# Substitutions in a nanobody against an HTH cro/C1-type protein

An arginine, long and positively charged, sits at one end of a helix in our target, an HTH cro/C1-type domain-containing protein from Alphaproteobacteria. That helix and a short strand form the core of the site. The binder is a nanobody, numbered sequentially along its chain. All structures and binding outcomes here are computer predictions, not measurements.

Target sequence: MLMSGRQCSAARSLLGWSSAQLAEAAKVGQATVKRFEAGDSVRDTSVGAIRAALEEAGLMFIAAGESATTGGEGVRRRT

Starting nanobody: QVQLVESGGRLVQTGGSLRLSCAASGDIFSIEAMGWFRQAPGKEREFVAAIDVEDGTGYYADSVAGRFTISRDNAKNTVALQMNSLKPEDTAIYYCAAIVMEDDDDHTFYWGQGTQVTVSS

Here is the predicted structure of the unmutated complex.
């Protein structure tokens, strides 16, 4: 699942994080987080670092129409 | 302003299922996400699940992923949390939350009054 800037802003808010706190956790500049959330292009490595920081903090993203699996094997629903 | 009303909390046995519901009213057009947090006795409130009201992306805490499913009814501005395979550690007051995202770091959370979920062994 690709993470958008909108999803980034929502995710960090659910964790109670400012853009600065996310930037520190992801080891990127705060300006990079702010640009990403505003819809600007940022490097793929920065998006990856941001997503990894959110996931390490214990947050999982599920795209619309998918569900998290039950039973622990990682089975995903497909169209 | 936004008002949130939760329902559905009750006592269930380990391994059971429960569905929570939350209805939003008031200034609902500014809501960008709705979801659930919980607070167990002696612990800090923690994130459980949320859904983006525009694109339907679900967000889950790792501790509930695969067991809980968040969904919404756009016609009623209602979100539901289906909780399966319940464990005693899921015992908590569950709070509905609505998130209005503002510029920069300003996000406003609106909270319901909470509904008690108790999972017995």
């Amino acid at each position: 699942m690709l993470m958008s800037g909108r999803q980034c802003s929502a995710a960090r808010s659910l964790l109670g994080w400012s853009s600065a706190q996310l930037a520190e956790a992801a080891k990127v500049g705060q300006a990079t987080v702010k640009r990403f959330e505003a819809g600007d292009s940022v490097r793929d490595t920065s998006v990856g670092a941001i997503r990894a920081a959110l996931e390490e903090a214990g947050l999982m993203f599920i795209a619309a129409g998918e569900s998290a699996t039950t039973g622990g094997e990682g089975v995903r629903r497909r169209t | 302003q936004v008002q949130l009303v939760e329902s559905g909390g009750r006592l269930v046995q380990t391994g059971g299922s429960l569905r929570l519901s939350c209805a939003a009213s008031g200034d609902i057009f500014s809501i960008e996400a709705m979801g659930w947090f919980r607070q167990a006795p002696g612990k800090e409130r923690e994130f459980v699940a949320a859904i983006d009201v525009e694109d339907g992306t679900g967000y889950y805490a790792d501790s509930v992923a695969g067991r809980f499913t968040i969904s919404r009814d756009n016609a009623k501005n209602t979100v539901a949390l289906q909780m399966n395979s319940l464990k005693p550690e899921d015992t908590a007051i569950y709070y509905c939350a609505a998130i209005v995202m503002e510029d920069d770091d300003d996000h406003t959370f609106y909270w319901g009054q909470g509904t008690q979920v108790t999972v017995s062994s």

In the starting model, binder E32, D52 and E54 form salt bridges with that arginine, target R6. Binder F37, F47, A50, Y59 and I99 gather around target L14. Binder G58, Y60 and D62 hydrogen-bond backbone to backbone along the target strand, while CDR3 reaches target S9, R12, S13 and S19. Each step alters the reference, meaning the best design so far.

## Step 1: D52Q

D52, in CDR2, forms a salt bridge with target R6. Predicted binding with D52Q improves, and this variant becomes the reference.

The neutral glutamine only grazes target R6, Q7 and A10, and binder E54 and M101 lose some packing. These contacts do not explain the gain.

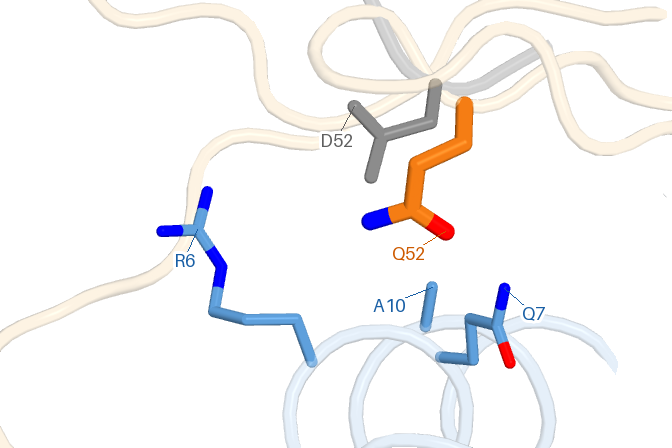
D52Q near target R6, Q7 and A10, with the old side chain gray, the new one orange and target residues blue. Each close-up shows one of several predicted models, with close polar atoms joined by dashes; the discussion ignores those that don't recur across predictions.

## Step 2: V53G

V53, in CDR2, has no steady contact with the target. If V53G is made, binding is likely to be poorer, so valine stays.

Glycine makes no steady contact either. Its flexibility may loosen the loop that presents the neighboring residues to the target.

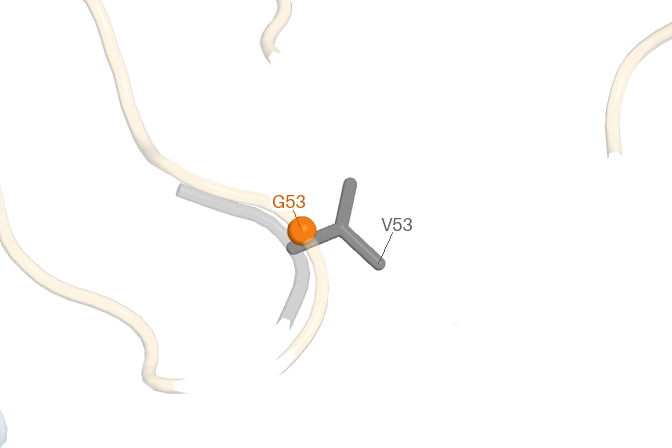
V53G, with no target residue close enough to be drawn.

## Step 3: T57A, G58S and F109W

In CDR2, T57 hydrogen-bonds to target Q7, and G58 pairs with the backbone of target I62. In CDR3, F109 rests against target S13. The variant is predicted to be a far worse binder than the reference and is dropped.

It has no reliably modelled position on the target. Alanine cannot supply threonine's hydroxyl, and tryptophan needs extra room, but no single substitution can be blamed.

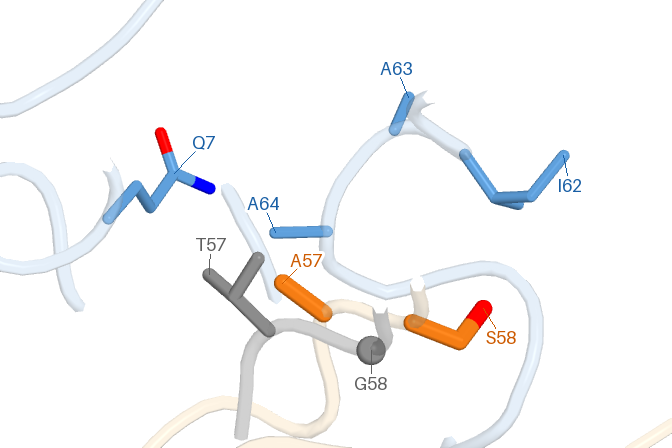
T57A and G58S with target Q7, I62, A63 and A64.

## Step 4: E32Y

E32, in CDR1, forms a salt bridge with target R6. Relative to the reference, E32Y makes the predicted interaction weaker, and glutamate is kept.

Tyrosine lies against target R6 and A10 and hydrogen-bonds to the R6 backbone, while binder F109 loses its packing on target S13. The new contacts probably fail to repay the lost charge pairing.

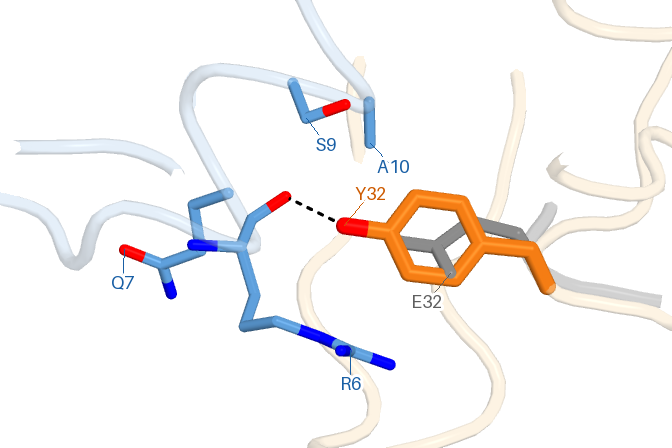
E32Y with target R6, Q7, S9 and A10.

## Step 5: D55F, G58F and Y59S

All three lie in CDR2. D55 hydrogen-bonds to target Q7, G58 pairs with target I62, and Y59 packs against target A11, L14 and F61. In this variant, predicted recognition of the target is far poorer, and the reference stands.

The complex cannot be modelled with confidence. Serine is too small to cover the hydrophobic patch under Y59, a plausible cause, although either phenylalanine could contribute.

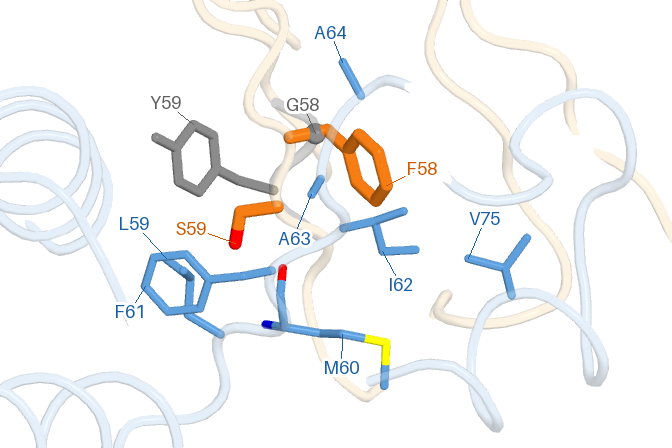
Y59S and G58F, laid onto the earlier design's pose, with target L59 through A64 and V75.

## Step 6: M101L and F109I

In CDR3, M101 brushes target R6 and S9, and F109 packs against target S13. Computed binding with the pair worsens, so neither is kept.

Leucine hardly reaches target S9, and isoleucine makes only glancing contact with S13. Losing the broad aromatic face at 109 may matter, but the two effects are not separated.

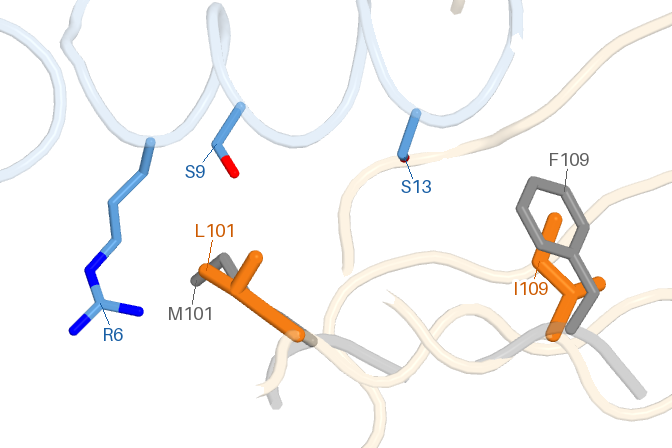
M101L and F109I with target R6, S9 and S13.

## Step 7: A33L and Y59V

A33, in CDR1, makes no steady target contact, while Y59 covers target A11, L14 and F61. If both substitutions are made, binding is likely to be better. This variant is the new reference.

L33 reaches target A10 and L14, and V59 contacts target L14, L59 and F61. Binder Q52 now hydrogen-bonds to target Q7, while binder T57 stops doing so. Leucine plausibly fills spare space beside the helix, though neither substitution is tested alone.

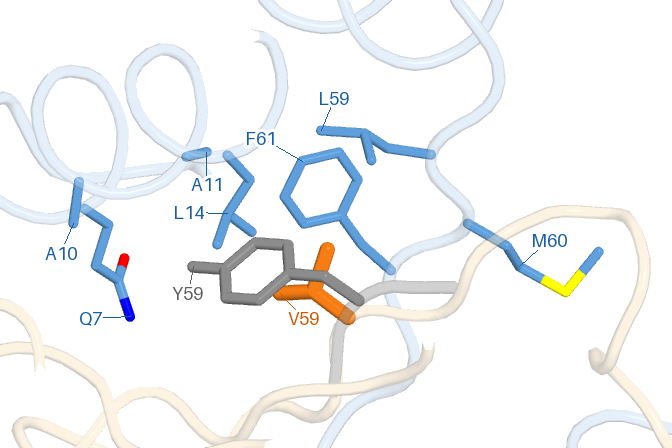
Y59V with target Q7, A10, A11, L14, L59, M60 and F61.

## Step 8: H107R and F109Y

In CDR3, H107 hydrogen-bonds to target S9, and both H107 and F109 pack against target S13. The variant is predicted to be a worse binder than the reference and is set aside.

R107 hydrogen-bonds to both serines but brings positive charge near target R12. Y109 bonds to the S13 backbone in place of packing. Binder E54 gains a salt bridge with target R6, while binder Q52 loses its bonds to target Q7. The lost contacts may outweigh the new ones.

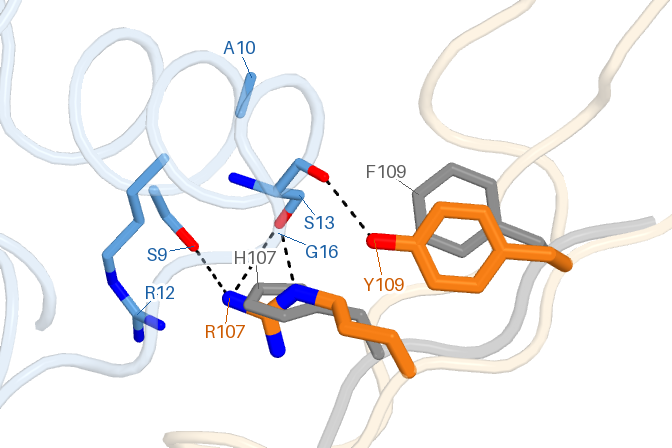
H107R and F109Y with target S9, A10, R12, S13 and G16.

## Step 9: G58L

Binder G58 pairs with the backbone of target I62. Relative to the reference, G58L makes the modelled interaction weaker, so glycine remains.

Leucine preserves the backbone bond, but binder Q52 loses its hydrogen bonds and packing with target Q7. The cost may therefore be indirect, a shift of CDR2 in this particular sequence.

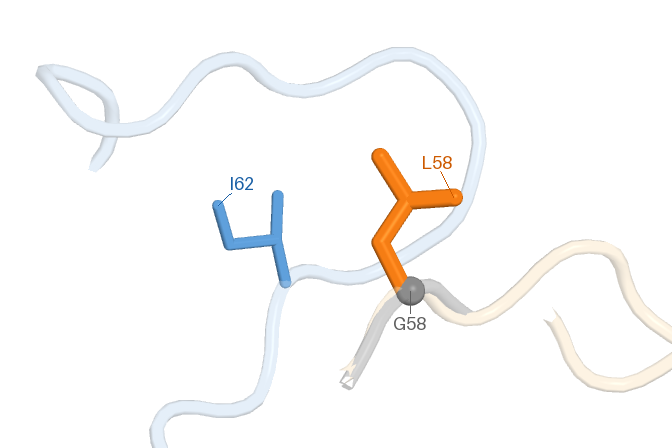
G58L with target I62.

## Step 10: G58L and H107R

Binder G58 bonds to the target strand at I62, and H107 meets target S9 and S13. In this variant, predicted recognition is poorer, and the reference is unchanged.

L58 keeps the strand bond, and R107 bonds to both serines, close to target R12. Binder T57 regains its bond to target Q7 as Q52 loses its own. Since G58L alone is already unfavorable in this background, we learn little about arginine itself.

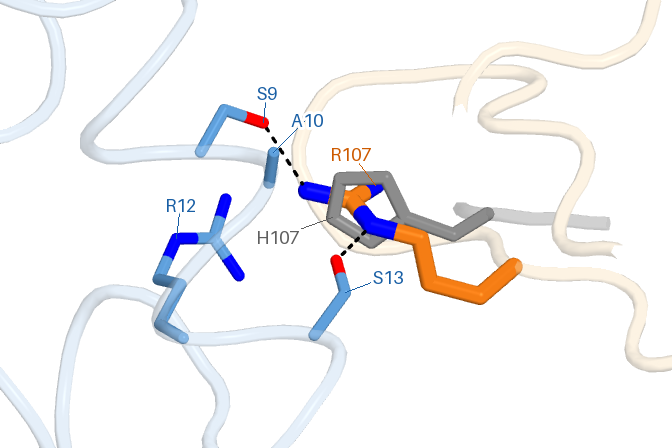
H107R with target S9, A10, R12 and S13.

## Step 11: G58P and D104E

Binder G58 pairs with target I62, while D104, in CDR3, only skims target R12. Predicted binding with these substitutions worsens sharply, and both are discarded.

No trustworthy arrangement of the complex emerges. Proline is the likelier culprit, because it lacks a backbone amide hydrogen and restricts the chain just where it pairs with the target strand.

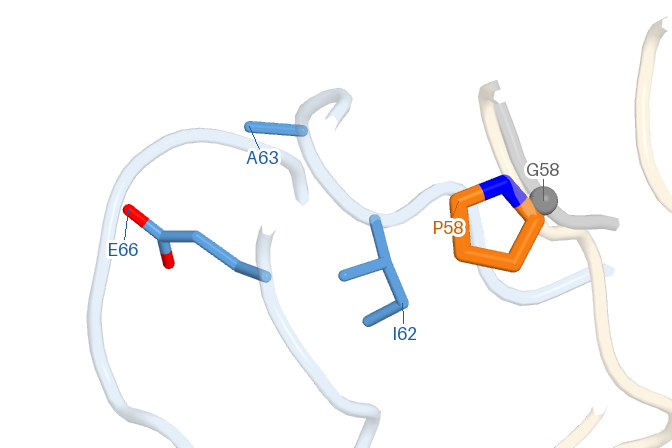
G58P with target I62, A63 and E66.

## Step 12: G58L, V59Y and M101I

Binder G58 bonds to target I62, V59 contacts target L14, L59 and F61, and M101 lies against target R6, S9 and A10. If all three are changed, binding is likely to be better. The variant becomes the reference.

L58 retains the backbone bond, Y59 adds packing on target A11, and I101 touches the helix only lightly. Binder Q52 moves from target Q7 to the R6 backbone, T57 bonds to Q7, and E54 forms a salt bridge with R6. G58L is unfavorable alone yet part of a gain here, so its effect may depend on its neighbors.

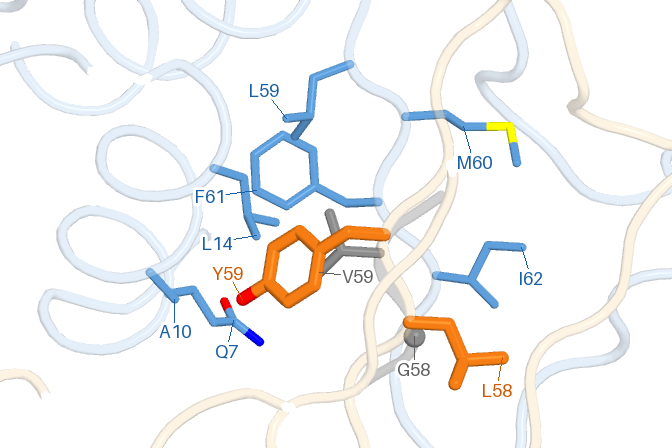
V59Y and G58L with target Q7, A10, L14 and L59 through I62.

## Step 13: Q52W and Y59V

Q52 hydrogen-bonds to the backbone of target R6, and Y59 spans target A11, L14, L59 and F61. The variant is predicted to be a far worse binder than the reference and is not kept.

Tryptophan settles against target Q7, A10, A11 and F61. V59 keeps only target L59 and F61, and binder A50 also leaves target L14. Valine was part of a gain in step 7, so the bulky tryptophan may be disturbing the packing around L14.

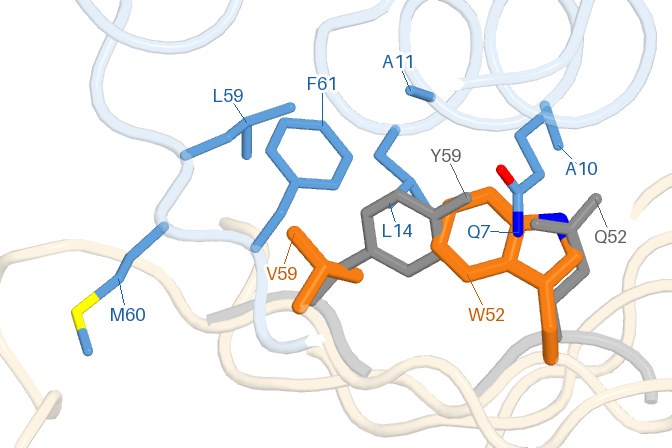
Y59V and Q52W with target Q7, A10, A11, L14, L59, M60 and F61.

## Step 14: E54Q, Y59Q and D105Y

E54 forms a salt bridge with target R6, and Y59 covers the hydrophobic patch. D105, in CDR3, forms a salt bridge with target R12, packs on S18 and hydrogen-bonds to S19. Relative to the reference, these substitutions make the predicted interaction much weaker, and none is retained.

Q54 offers R6 only a hydrogen bond, and Q59 puts a polar amide on target A11, L14 and F61. Y105 abandons all of aspartate's contacts and just brushes target K34. Each change could contribute to the loss.

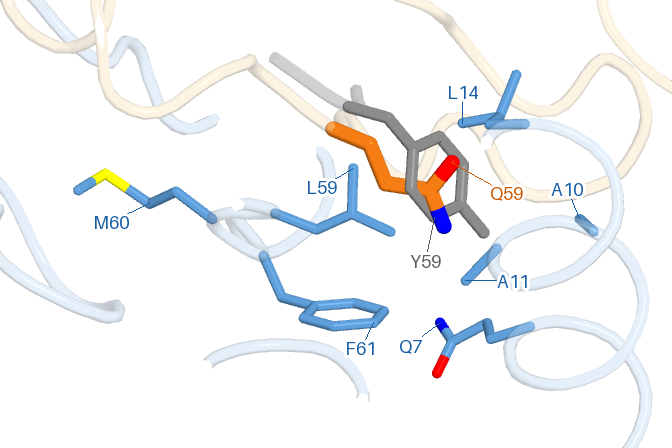
Y59Q with target Q7, A10, A11, L14, L59, M60 and F61.

## Step 15: E32D, Q52D and H107R

E32 packs against target R6 and forms a salt bridge with it, Q52 bonds to the R6 backbone, and H107 bonds to and packs against target S13. In this variant, predicted recognition is better, making it the new reference.

D32 and D52 both form salt bridges with R6, while binder E54 gives up its own. R107 bonds to target S9 and S13, despite the nearby charge of R12. Aspartate at 52 reverses step 1, and H107R appeared in two unfavorable variants, so the gain probably depends on the surrounding sequence.

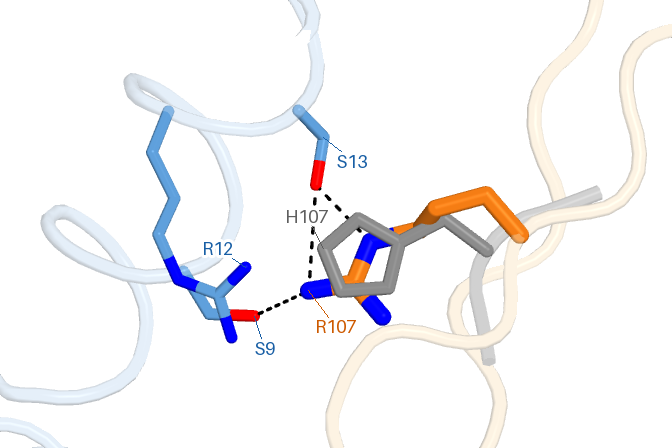
H107R with target S9, R12 and S13.

## Step 16: L33N, G56S and D104E

L33 packs against target A10 and L14. G56, in CDR2, grazes target I62 and A64, and the D104 backbone bonds to target R12. Computed binding with these substitutions worsens, so the reference stays.

N33 scarcely reaches A10, S56 remains peripheral, and binder T57 loses contact with target A63. E104 keeps its backbone bond and adds a salt bridge with target K34. That addition probably cannot offset the lost hydrophobic packing at 33.

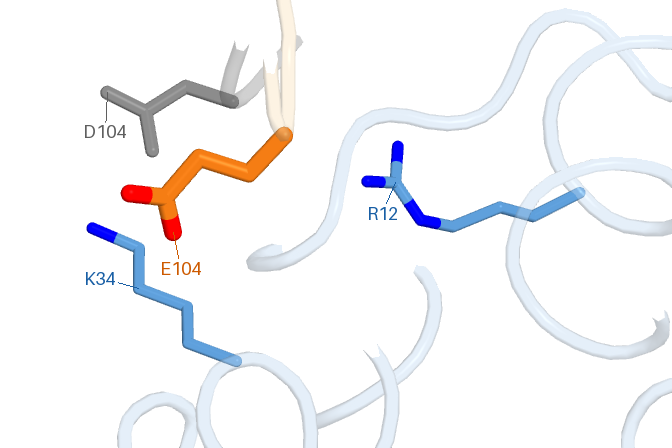
D104E with target R12 and K34.

## Step 17: A50M, D55L and T57Y

In CDR2, A50 packs on target L14 and D55 forms a salt bridge with target R6. T57 bonds to target Q7 and packs against Q7, F61 and A63. If these substitutions are made, binding is likely to be far poorer, and they are rejected.

M50 still touches target L14, but binder L33 and F37 no longer do, which suggests crowding. L55 only packs on R6, and binder D32 loses its salt bridge there, although E54 gains one. Y57 contacts target Q7 and A64 without the hydrogen bond.

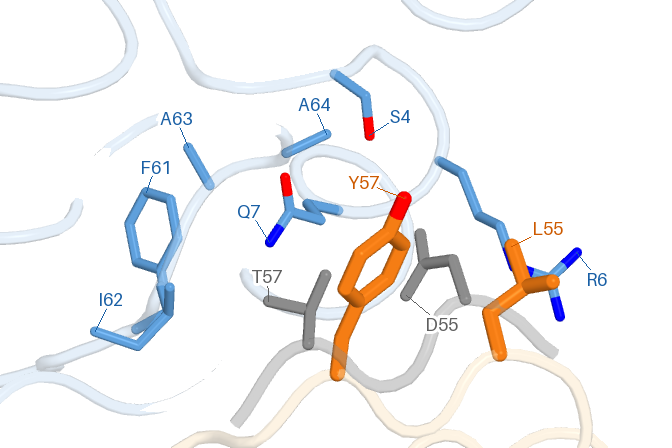
T57Y and D55L with target S4, R6, Q7 and F61 through A64.

## The resulting design

The best design overall comes from step 15. It differs from the start by E32D, A33L, G58L, M101I and H107R, and is predicted to bind far better, with a confidently modelled interface.

Final nanobody: QVQLVESGGRLVQTGGSLRLSCAASGDIFSIDLMGWFRQAPGKEREFVAAIDVEDGTLYYADSVAGRFTISRDNAKNTVALQMNSLKPEDTAIYYCAAIVIEDDDDRTFYWGQGTQVTVSS

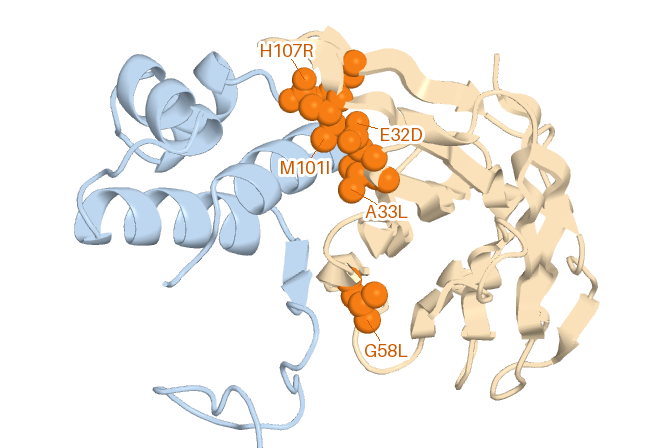
The whole final complex, target pale blue and binder pale orange, with side chains that differ from the start as orange spheres.

## What this target wants from a binder

The predictions favor acidic side chains around target R6, supplied here by binder D32, D52 and D55. Position 52 also accepts glutamine, whereas tyrosine at 32 is unfavorable. Valine at 53 is preferred to glycine despite making no steady contact.

Around target A10, A11 and L14, they favor fitted hydrophobic packing: leucine at binder 33, alanine at 50 and tyrosine, or in one background valine, at 59, supported by framework F37 and F47. Variants with small polar or amide side chains at 33 or 59, or added bulk at 50 or 52, fare worse, though always alongside other changes.

Along the target strand, the favored designs keep backbone pairing through binder 58, 60 and 62, with threonine at 57 beside target Q7. Position 58 can take glycine or, in a suitable context, leucine, while proline is best avoided. In CDR3, they keep aspartate at 105 for target R12 and S19, and histidine or arginine at 107 for target S9 and S13. Because several substitutions appear in both gains and losses, these preferences apply best to combinations of residues.